The binder covered a stretch of β-strands on bacterial cysteine dioxygenase, together with neighbouring loops and the C-terminal tail.

Target sequence: MISELYCLQAGHMAHSAATRQLSIQDFIAELRKFQEPSFRRTDEILHFLESSPVSPESLAPYLTWNRQHYTRNLIDKTRLYELIAICWEAGQVSSVHNHRDQNCWMAVPIGRLQVENYKLIAQDVDHGTCELQVAETVEMNPSHPCAVDPSEPVHRVNNPREFNQRAVSLHVYSDPFDTCVVYSPEQHTCGVIKLHYTTEYGKATEPYTPR

Starting binder sequence: MTEEELAEIAAKKIEKYLKSDSDSNPIEMVQMYISIAKAQKKRNPPNRKFFKELIELLEDLLEKLLEEQV

In silico complex, binder last:
Amino acid sequence: MISELYCLQAGHMAHSAATRQLSIQDFIAELRKFQEPSFRRTDEILHFLESSPVSPESLAPYLTWNRQHYTRNLIDKTRLYELIAICWEAGQVSSVHNHRDQNCWMAVPIGRLQVENYKLIAQDVDHGTCELQVAETVEMNPSHPCAVDPSEPVHRVNNPREFNQRAVSLHVYSDPFDTCVVYSPEQHTCGVIKLHYTTEYGKATEPYTPR
Amino acid sequence: MTEEELAEIAAKKIEKYLKSDSDSNPIEMVQMYISIAKAQKKRNPPNRKFFKELIELLEDLLEKLLEEQV
Repeated sequence: MISELYCLQAGHMAHSAATRQLSIQDFIAELRKFQEPSFRRTDEILHFLESSPVSPESLAPYLTWNRQHYTRNLIDKTRLYELIAICWEAGQVSSVHNHRDQNCWMAVPIGRLQVENYKLIAQDVDHGTCELQVAETVEMNPSHPCAVDPSEPVHRVNNPREFNQRAVSLHVYSDPFDTCVVYSPEQHTCGVIKLHYTTEYGKATEPYTPR
Repeated sequence: MTEEELAEIAAKKIEKYLKSDSDSNPIEMVQMYISIAKAQKKRNPPNRKFFKELIELLEDLLEKLLEEQV
């Protein structure tokens, strides 16, 4: 009896793991079924991320690593959303930034990340000034996907050096965008930067040059 | 002091600040400062040469930071 229960549990765990993880290609196929209203609210896509973890092995074609800066790797892009993988060596951090009023959903199929959230009290992009309020810091990991709270639309993502491991996050953004506002909370400054993909569909892009 | 000399001082101050801030992303922060300087250049014609020189120096810094990735 006990050994039969153990065998049933082992079979259930193996089956649950297989049915719960999607390849990145099956994940894209399911994501493409959502219509515009689903990208205008947070709950449907968040539930999808929570119920449909992506197989880390299937991501391998899209992963690129850089010693100085995290990488942005475009996986899929439609009129409704963009899907990117971001690769973080230990010790890499993003700027404090916004998402151009778009929704942002994140999953972390590999490793773990810290996300520091901010409330935007004021900004004047034309003069490059801002006022932010630190809100909360959360950890993301394979069991904890999240959505950016529209009331705290600014964040910084960090793979602290003490984690001593690589991390990969999957990001879904409503309506693709190629700029964002970057903030220095300490200096009370902000400015618009242009965003670039390190790779597109598994292929390297031309190196970014600032001029 | 010339506008070129003032721009050099400003660029060195920015670089020093970014090197001392272990919690910053220096590549994106330099891009932010370039964006601010470009907006100021457009809005502030009497100081256009200062901002032009500052932008060139910050673009040189950004190129240096991007090359260090290789």

The 70-residue minibinder had three helices. Helix 2 lay across target strand residues from V182 to I193, helix 3 met the tail, and helix 1 passed target E186 and Q187. All structures and outcomes here were computed with a structural model and are plausible but unverified by measurement. Each round applied swaps to the incumbent, the best design so far. Residues belong to the binder unless attributed to the target.

## Round 1

I27V+E28V+L66D altered helices 2 and 3. I27 had touched target H69, E28 had hydrogen-bonded to target H69, Y70 and S95, and L66 had rested on target Y208. The variant scored far below the starting design. V27 had no stable partner, V28 touched only target V182, and D66 grazed target P210. Losing the glutamate's hydrogen bonds probably contributed.

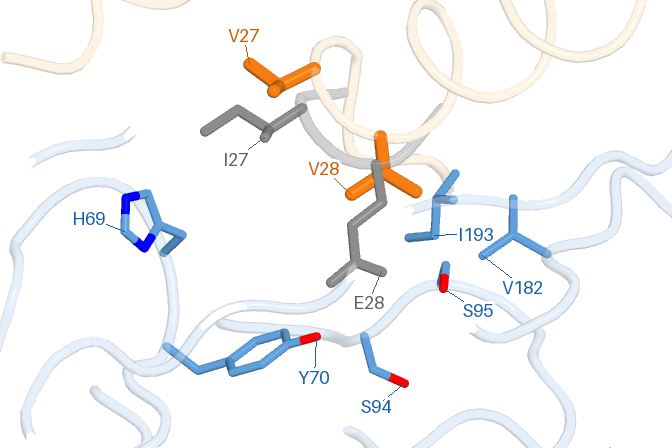
E28V and I27V near target H69, Y70, S95 and V182, with old side chains gray, new ones orange and target residues blue. In every panel, a dashed line is a polar contact in that particular model; a bond that most other predictions lack is treated as absent in the text.

## Round 2

A10Q+Q31E+E59F made one swap in each helix. A10 had lacked steady contacts, Q31 had touched target I193, and E59 had lain against target R211. The predicted effect was positive, and this design became the incumbent. Q10 remained unengaged, E31 added packing and a hydrogen bond to target Y208, and F59 covered target P210 and R211, while E56 gained a salt bridge to that arginine. A better hold on the tail was the likely reason, although no swap was isolated.

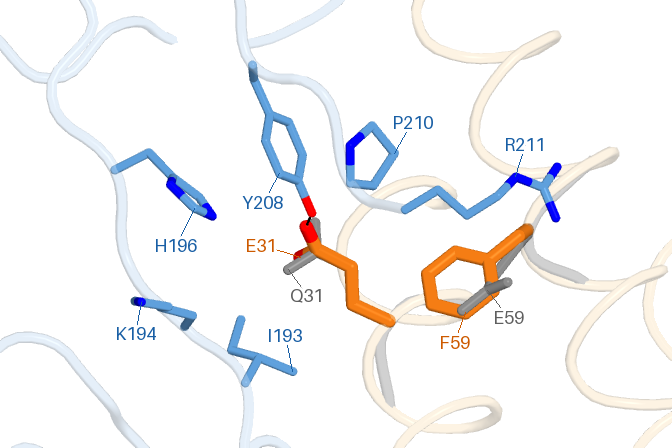
Q31E and E59F beside target I193, Y208, P210 and R211.

## Round 3

Before E28R+F59Y+D60N, E28 had hydrogen-bonded to target Y70 and S95, F59 had covered target P210 and R211, and D60 had formed a salt bridge with the latter. The combination ranked worse. Y59 preserved the packing, but R28 lost the bonds to target S95, and neutral N60 reduced the salt bridge to a hydrogen bond. Either polar loss could have mattered.

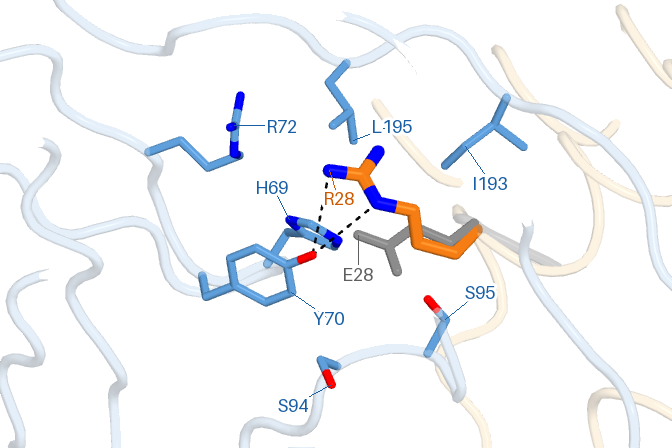
E28R among target H69, Y70, S95 and I193.

## Round 4

Y17F removed a hydroxyl from helix 1, where the tyrosine had hydrogen-bonded to target E186 and touched target Q187. The swap was predicted to be advantageous and was carried forward. F17 made no lasting contact, but E3, L6 and Q10 now engaged target H127, and D21 no longer sat near the like-charged target E186. Releasing the hydrogen bond may have let the helix settle more favorably.

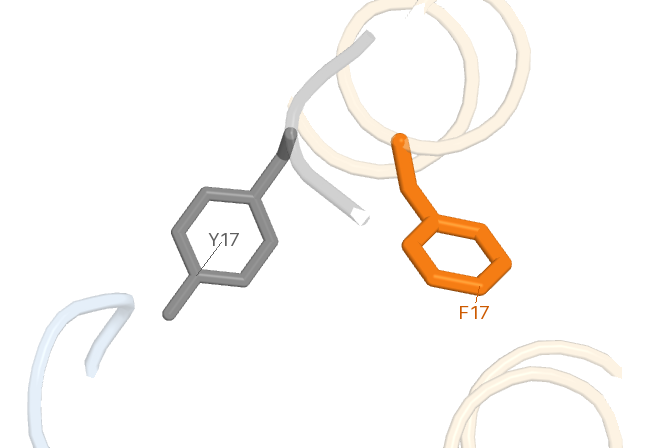
Y17F, with the old binder overlaid on the new pose and no target residue near enough to draw.

## Round 5

E31I+V70T replaced the helix 2 glutamate bonded to target Y208 and the terminal valine that brushed target N66. The predicted effect was strongly negative. I31 still lay against target I193 and Y208 but could not hydrogen-bond, and T70 skimmed target Q68. The missing bond plausibly hurt, as did helix 1 leaving target H127.

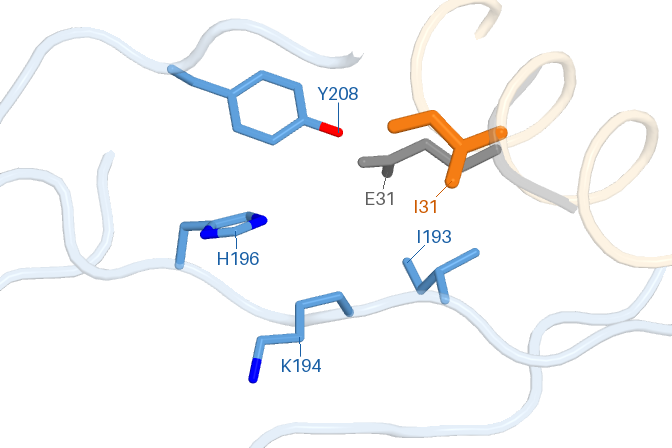
E31I near target I193, K194, H196 and Y208.

## Round 6

E28D shortened the helix 2 side chain that bonded to target H69, Y70 and S95. This design ranked far worse than the incumbent. D28 retained bonds to the side chains of target Y70 and S95 but lost those to target H69 and the S95 backbone, and helix 1 again left target H127. Since the charge was unchanged, reach appeared to be decisive.

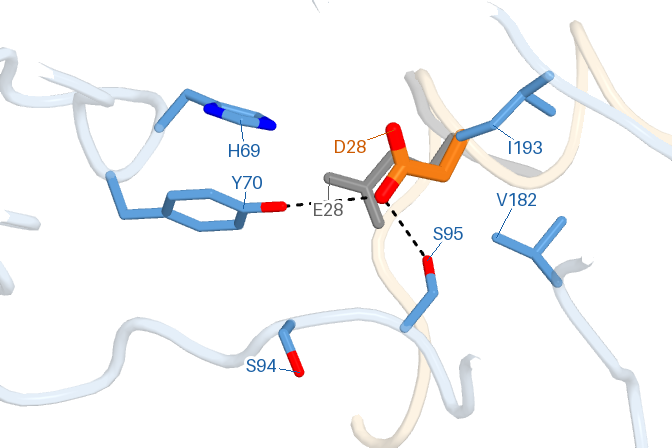
E28D beside target H69, Y70, S95 and I193.

## Round 7

S22G changed a residue in the loop after helix 1 that had no persistent target partner. It scored below the incumbent. G22 was equally unengaged, while F17 returned to target Q187 and helix 1 lost target H127. Glycine's flexibility may have disturbed the helix placement indirectly.

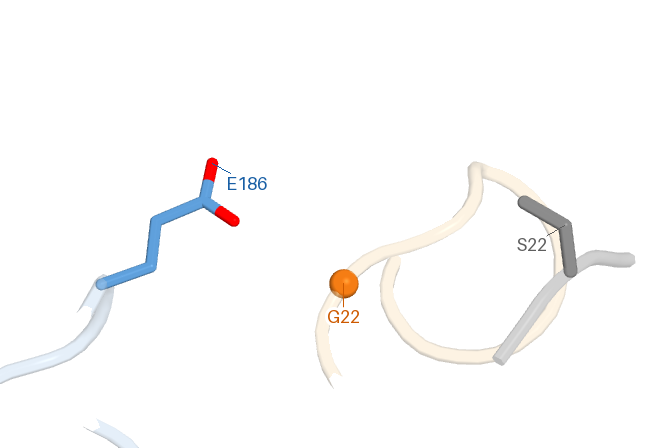
S22G near target E186, with the old binder overlaid on the new pose.

## Round 8

Q40M+Q69M replaced a helix 2 glutamine that grazed target H127 and a helix 3 glutamine resting on target N66 and Q68. The pair scored above the incumbent and replaced it. M40 settled against target H127, while M69 contacted target N66, Q68 and H69, its backbone bonding to the asparagine. Flexible, nonpolar methionine may have fitted these loops better, though the two contributions were not separated.

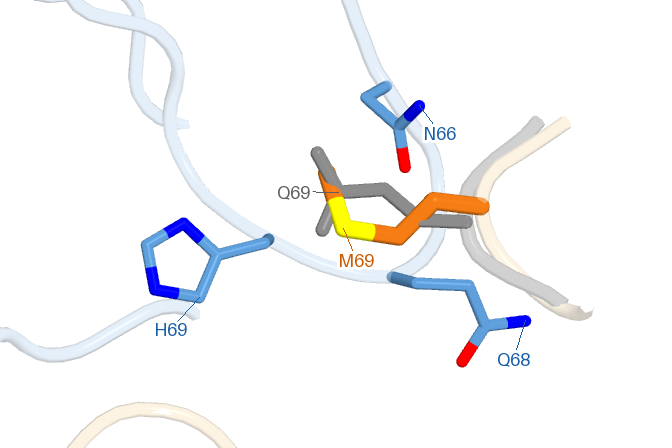
Q69M beside target N66, Q68 and H69.

## Round 9

E3D+E56K+F59L altered helices 1 and 3. E3 had bonded to target H127, E56 had paired with target R211, and F59 had covered target P210 and R211. The set was predicted to be severely damaging. D3 and K56 lost their partners, and L6 and Q10 lost contacts around target H127. L59 kept both neighbours, although it probably offered less surface than an aromatic ring.

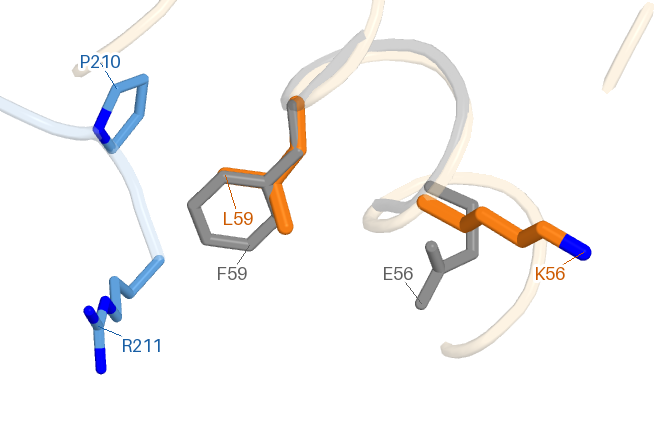
F59L and E56K near target P210 and R211.

## Round 10

Before K13H+N25L+M32Y, K13 in helix 1 had bonded to the backbone of target Q187, and loop residue N25 to target H69 and V93. M32 had sat on target V182, Y183, T189 and C190. The variant ranked much worse. H13 kept only packing, L25 disengaged, and Y32 traded target Y183 for G191 while bonding to target T189. Both the lost hydrogen bonds and the added bulk on the strands were plausible causes.

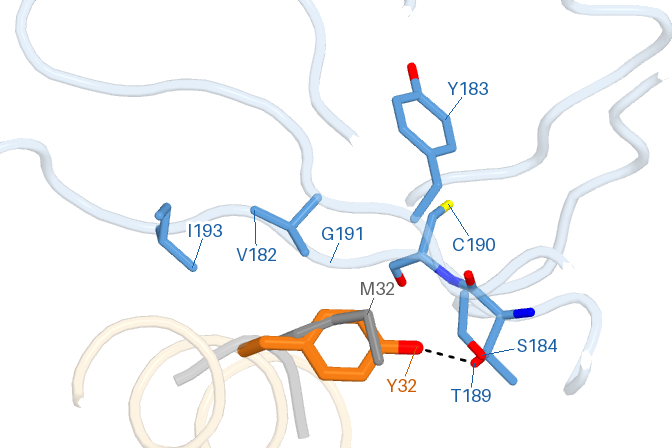
M32Y among target V182, Y183, T189, C190 and G191.

## Round 11

I27N+E31I+I36N fell entirely within helix 2. I27 had touched target H69, E31 target I193 and Y208, and I36 target T189 and C190. The result scored far below the incumbent. N27 had no steady contact, I31 retained only target I193, and N36 exchanged packing for a bond to the backbone of target C190. Reversing polarity at these positions probably mismatched the surface.

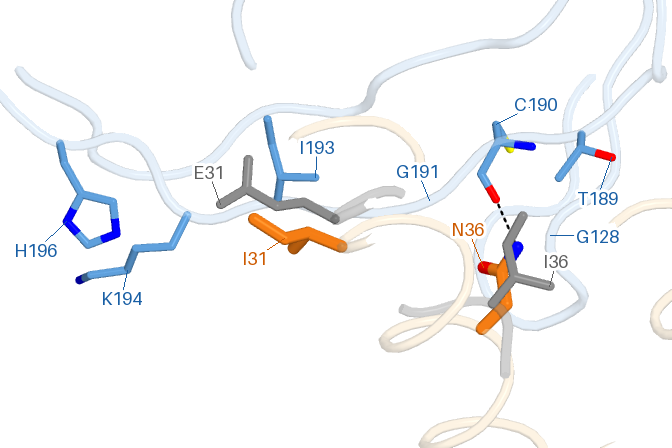
I36N and E31I near target T189, C190, G191 and I193.

## Round 12

E3W+E56R replaced the glutamates that bonded to target H127 and R211, respectively. The pair was predicted to be tolerated, ranking about level with the incumbent, which was retained. W3 lay against target H127, R43 lost that histidine, and R56 only brushed target R211. The salt bridge from position 56 thus seemed dispensable, pointing toward E3D or F59L in round 9.

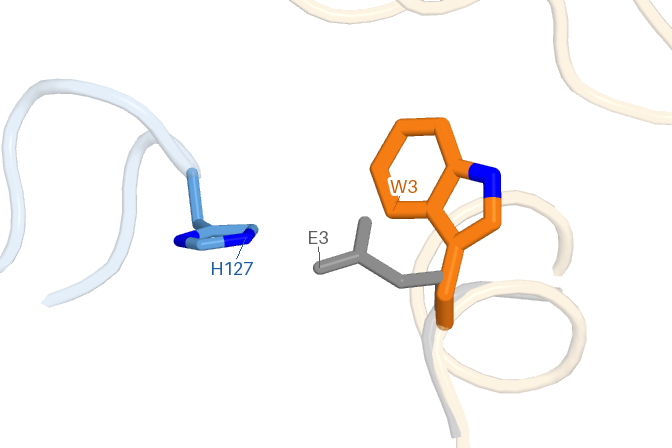
E3W beside target H127.

## Round 13

L6V+K13L changed helix 1, where L6 had rested on target H127 and T129 and K13 had bonded to the backbone of target Q187. A large negative effect was predicted. Neither new residue held a contact, and E3 and Q10 lost their hydrogen bonds. One or both original side chains probably helped to seat the helix.

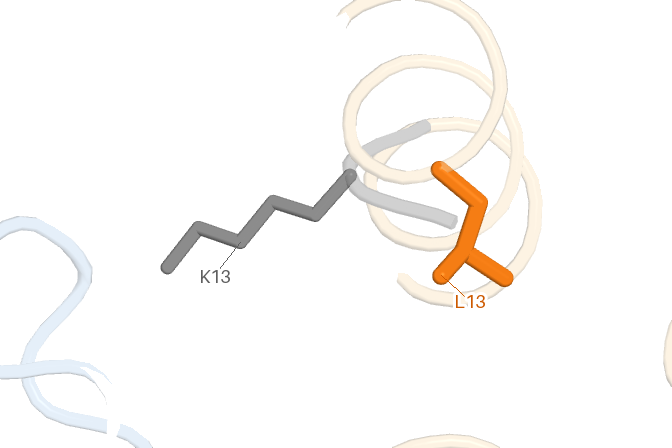
K13L, with the old binder overlaid on the new pose and no target residue within drawing range.

## Round 14

R43N shortened a helix 2 residue that both leaned on and hydrogen-bonded to target H127. Alone, it ranked far worse. N43 bonded to the backbone of target D126 instead, and M40 also lost the histidine. Arginine's length may have supported this region, but its contacts alone did not explain the result, having vanished without penalty in round 12.

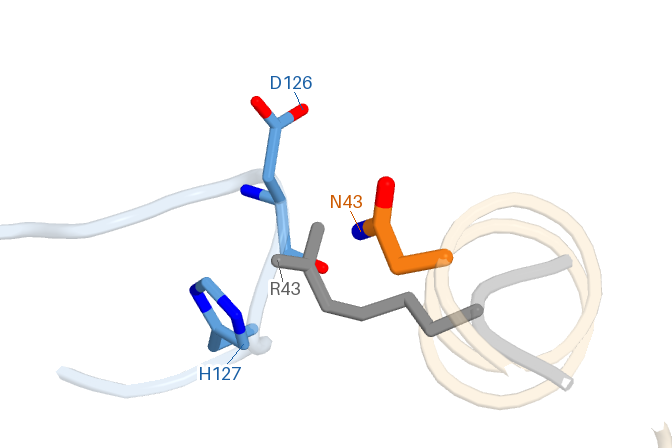
R43N near target D126 and H127.

## Round 15

Before K16Q+I27R+E31R, K16 in helix 1 had skimmed target Q187, I27 had touched target H69, and E31 had bonded to target Y208. The swaps were predicted to be highly damaging. Q16 remained marginal, R27 added a bond to the backbone of target Q68, and R31 kept its packing without the hydrogen bond. The binder shifted on the target, perhaps to accommodate two long, positive side chains.

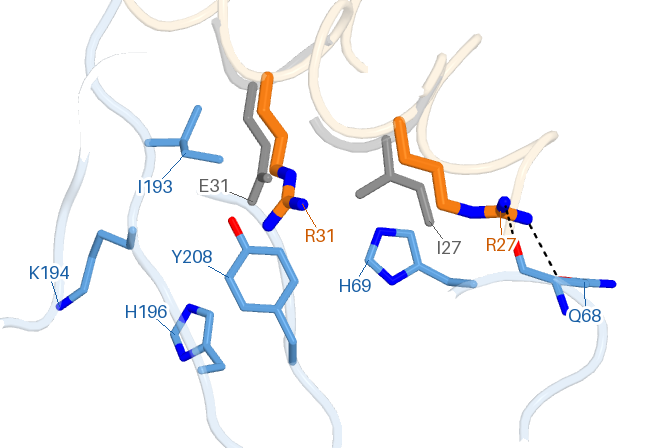
E31R and I27R near target Q68, H69, I193 and Y208.

## Final design and target preferences

The best design came from round 8. It carried A10Q+Y17F+Q31E+Q40M+E59F+Q69M, scored far above the start and had a confidently predicted interface.

Final binder sequence: MTEEELAEIQAKKIEKFLKSDSDSNPIEMVEMYISIAKAMKKRNPPNRKFFKELIELLFDLLEKLLEEMV

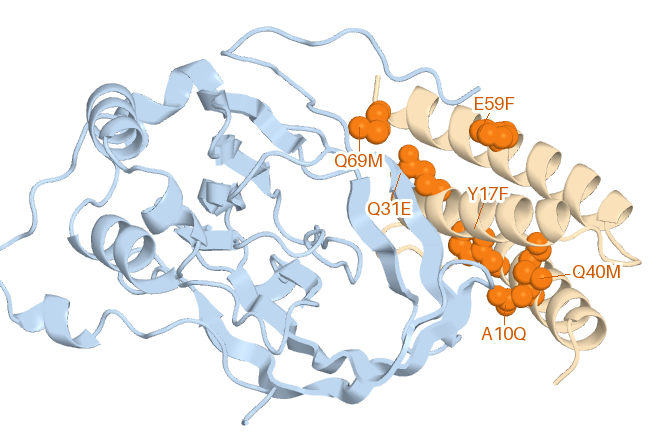
The final complex, with the target pale blue, the binder pale orange and side chains differing from the start as orange spheres.

The predictions favored a helix 2 that combined two glutamates with nonpolar packing. E28 reached target H69, Y70 and S95, E31 bonded to target Y208, I27 met target H69, and M32 and I36 covered the strands. Around target H127, they favored L6, Q10, M40 and a long R43, with phenylalanine rather than tyrosine at position 17. The target's tail suited aromatic F59 and acidic D60, while K13 and N25 supplied hydrogen bonds and M69 added packing at the edge.

Single swaps argued most directly against aspartate at 28, asparagine at 43 and, less strongly, glycine at 22. Combined swaps more tentatively argued against losing the hydrogen bonds at 13, 25 or 31, shortening L6, enlarging M32, or making positions 27 and 36 polar.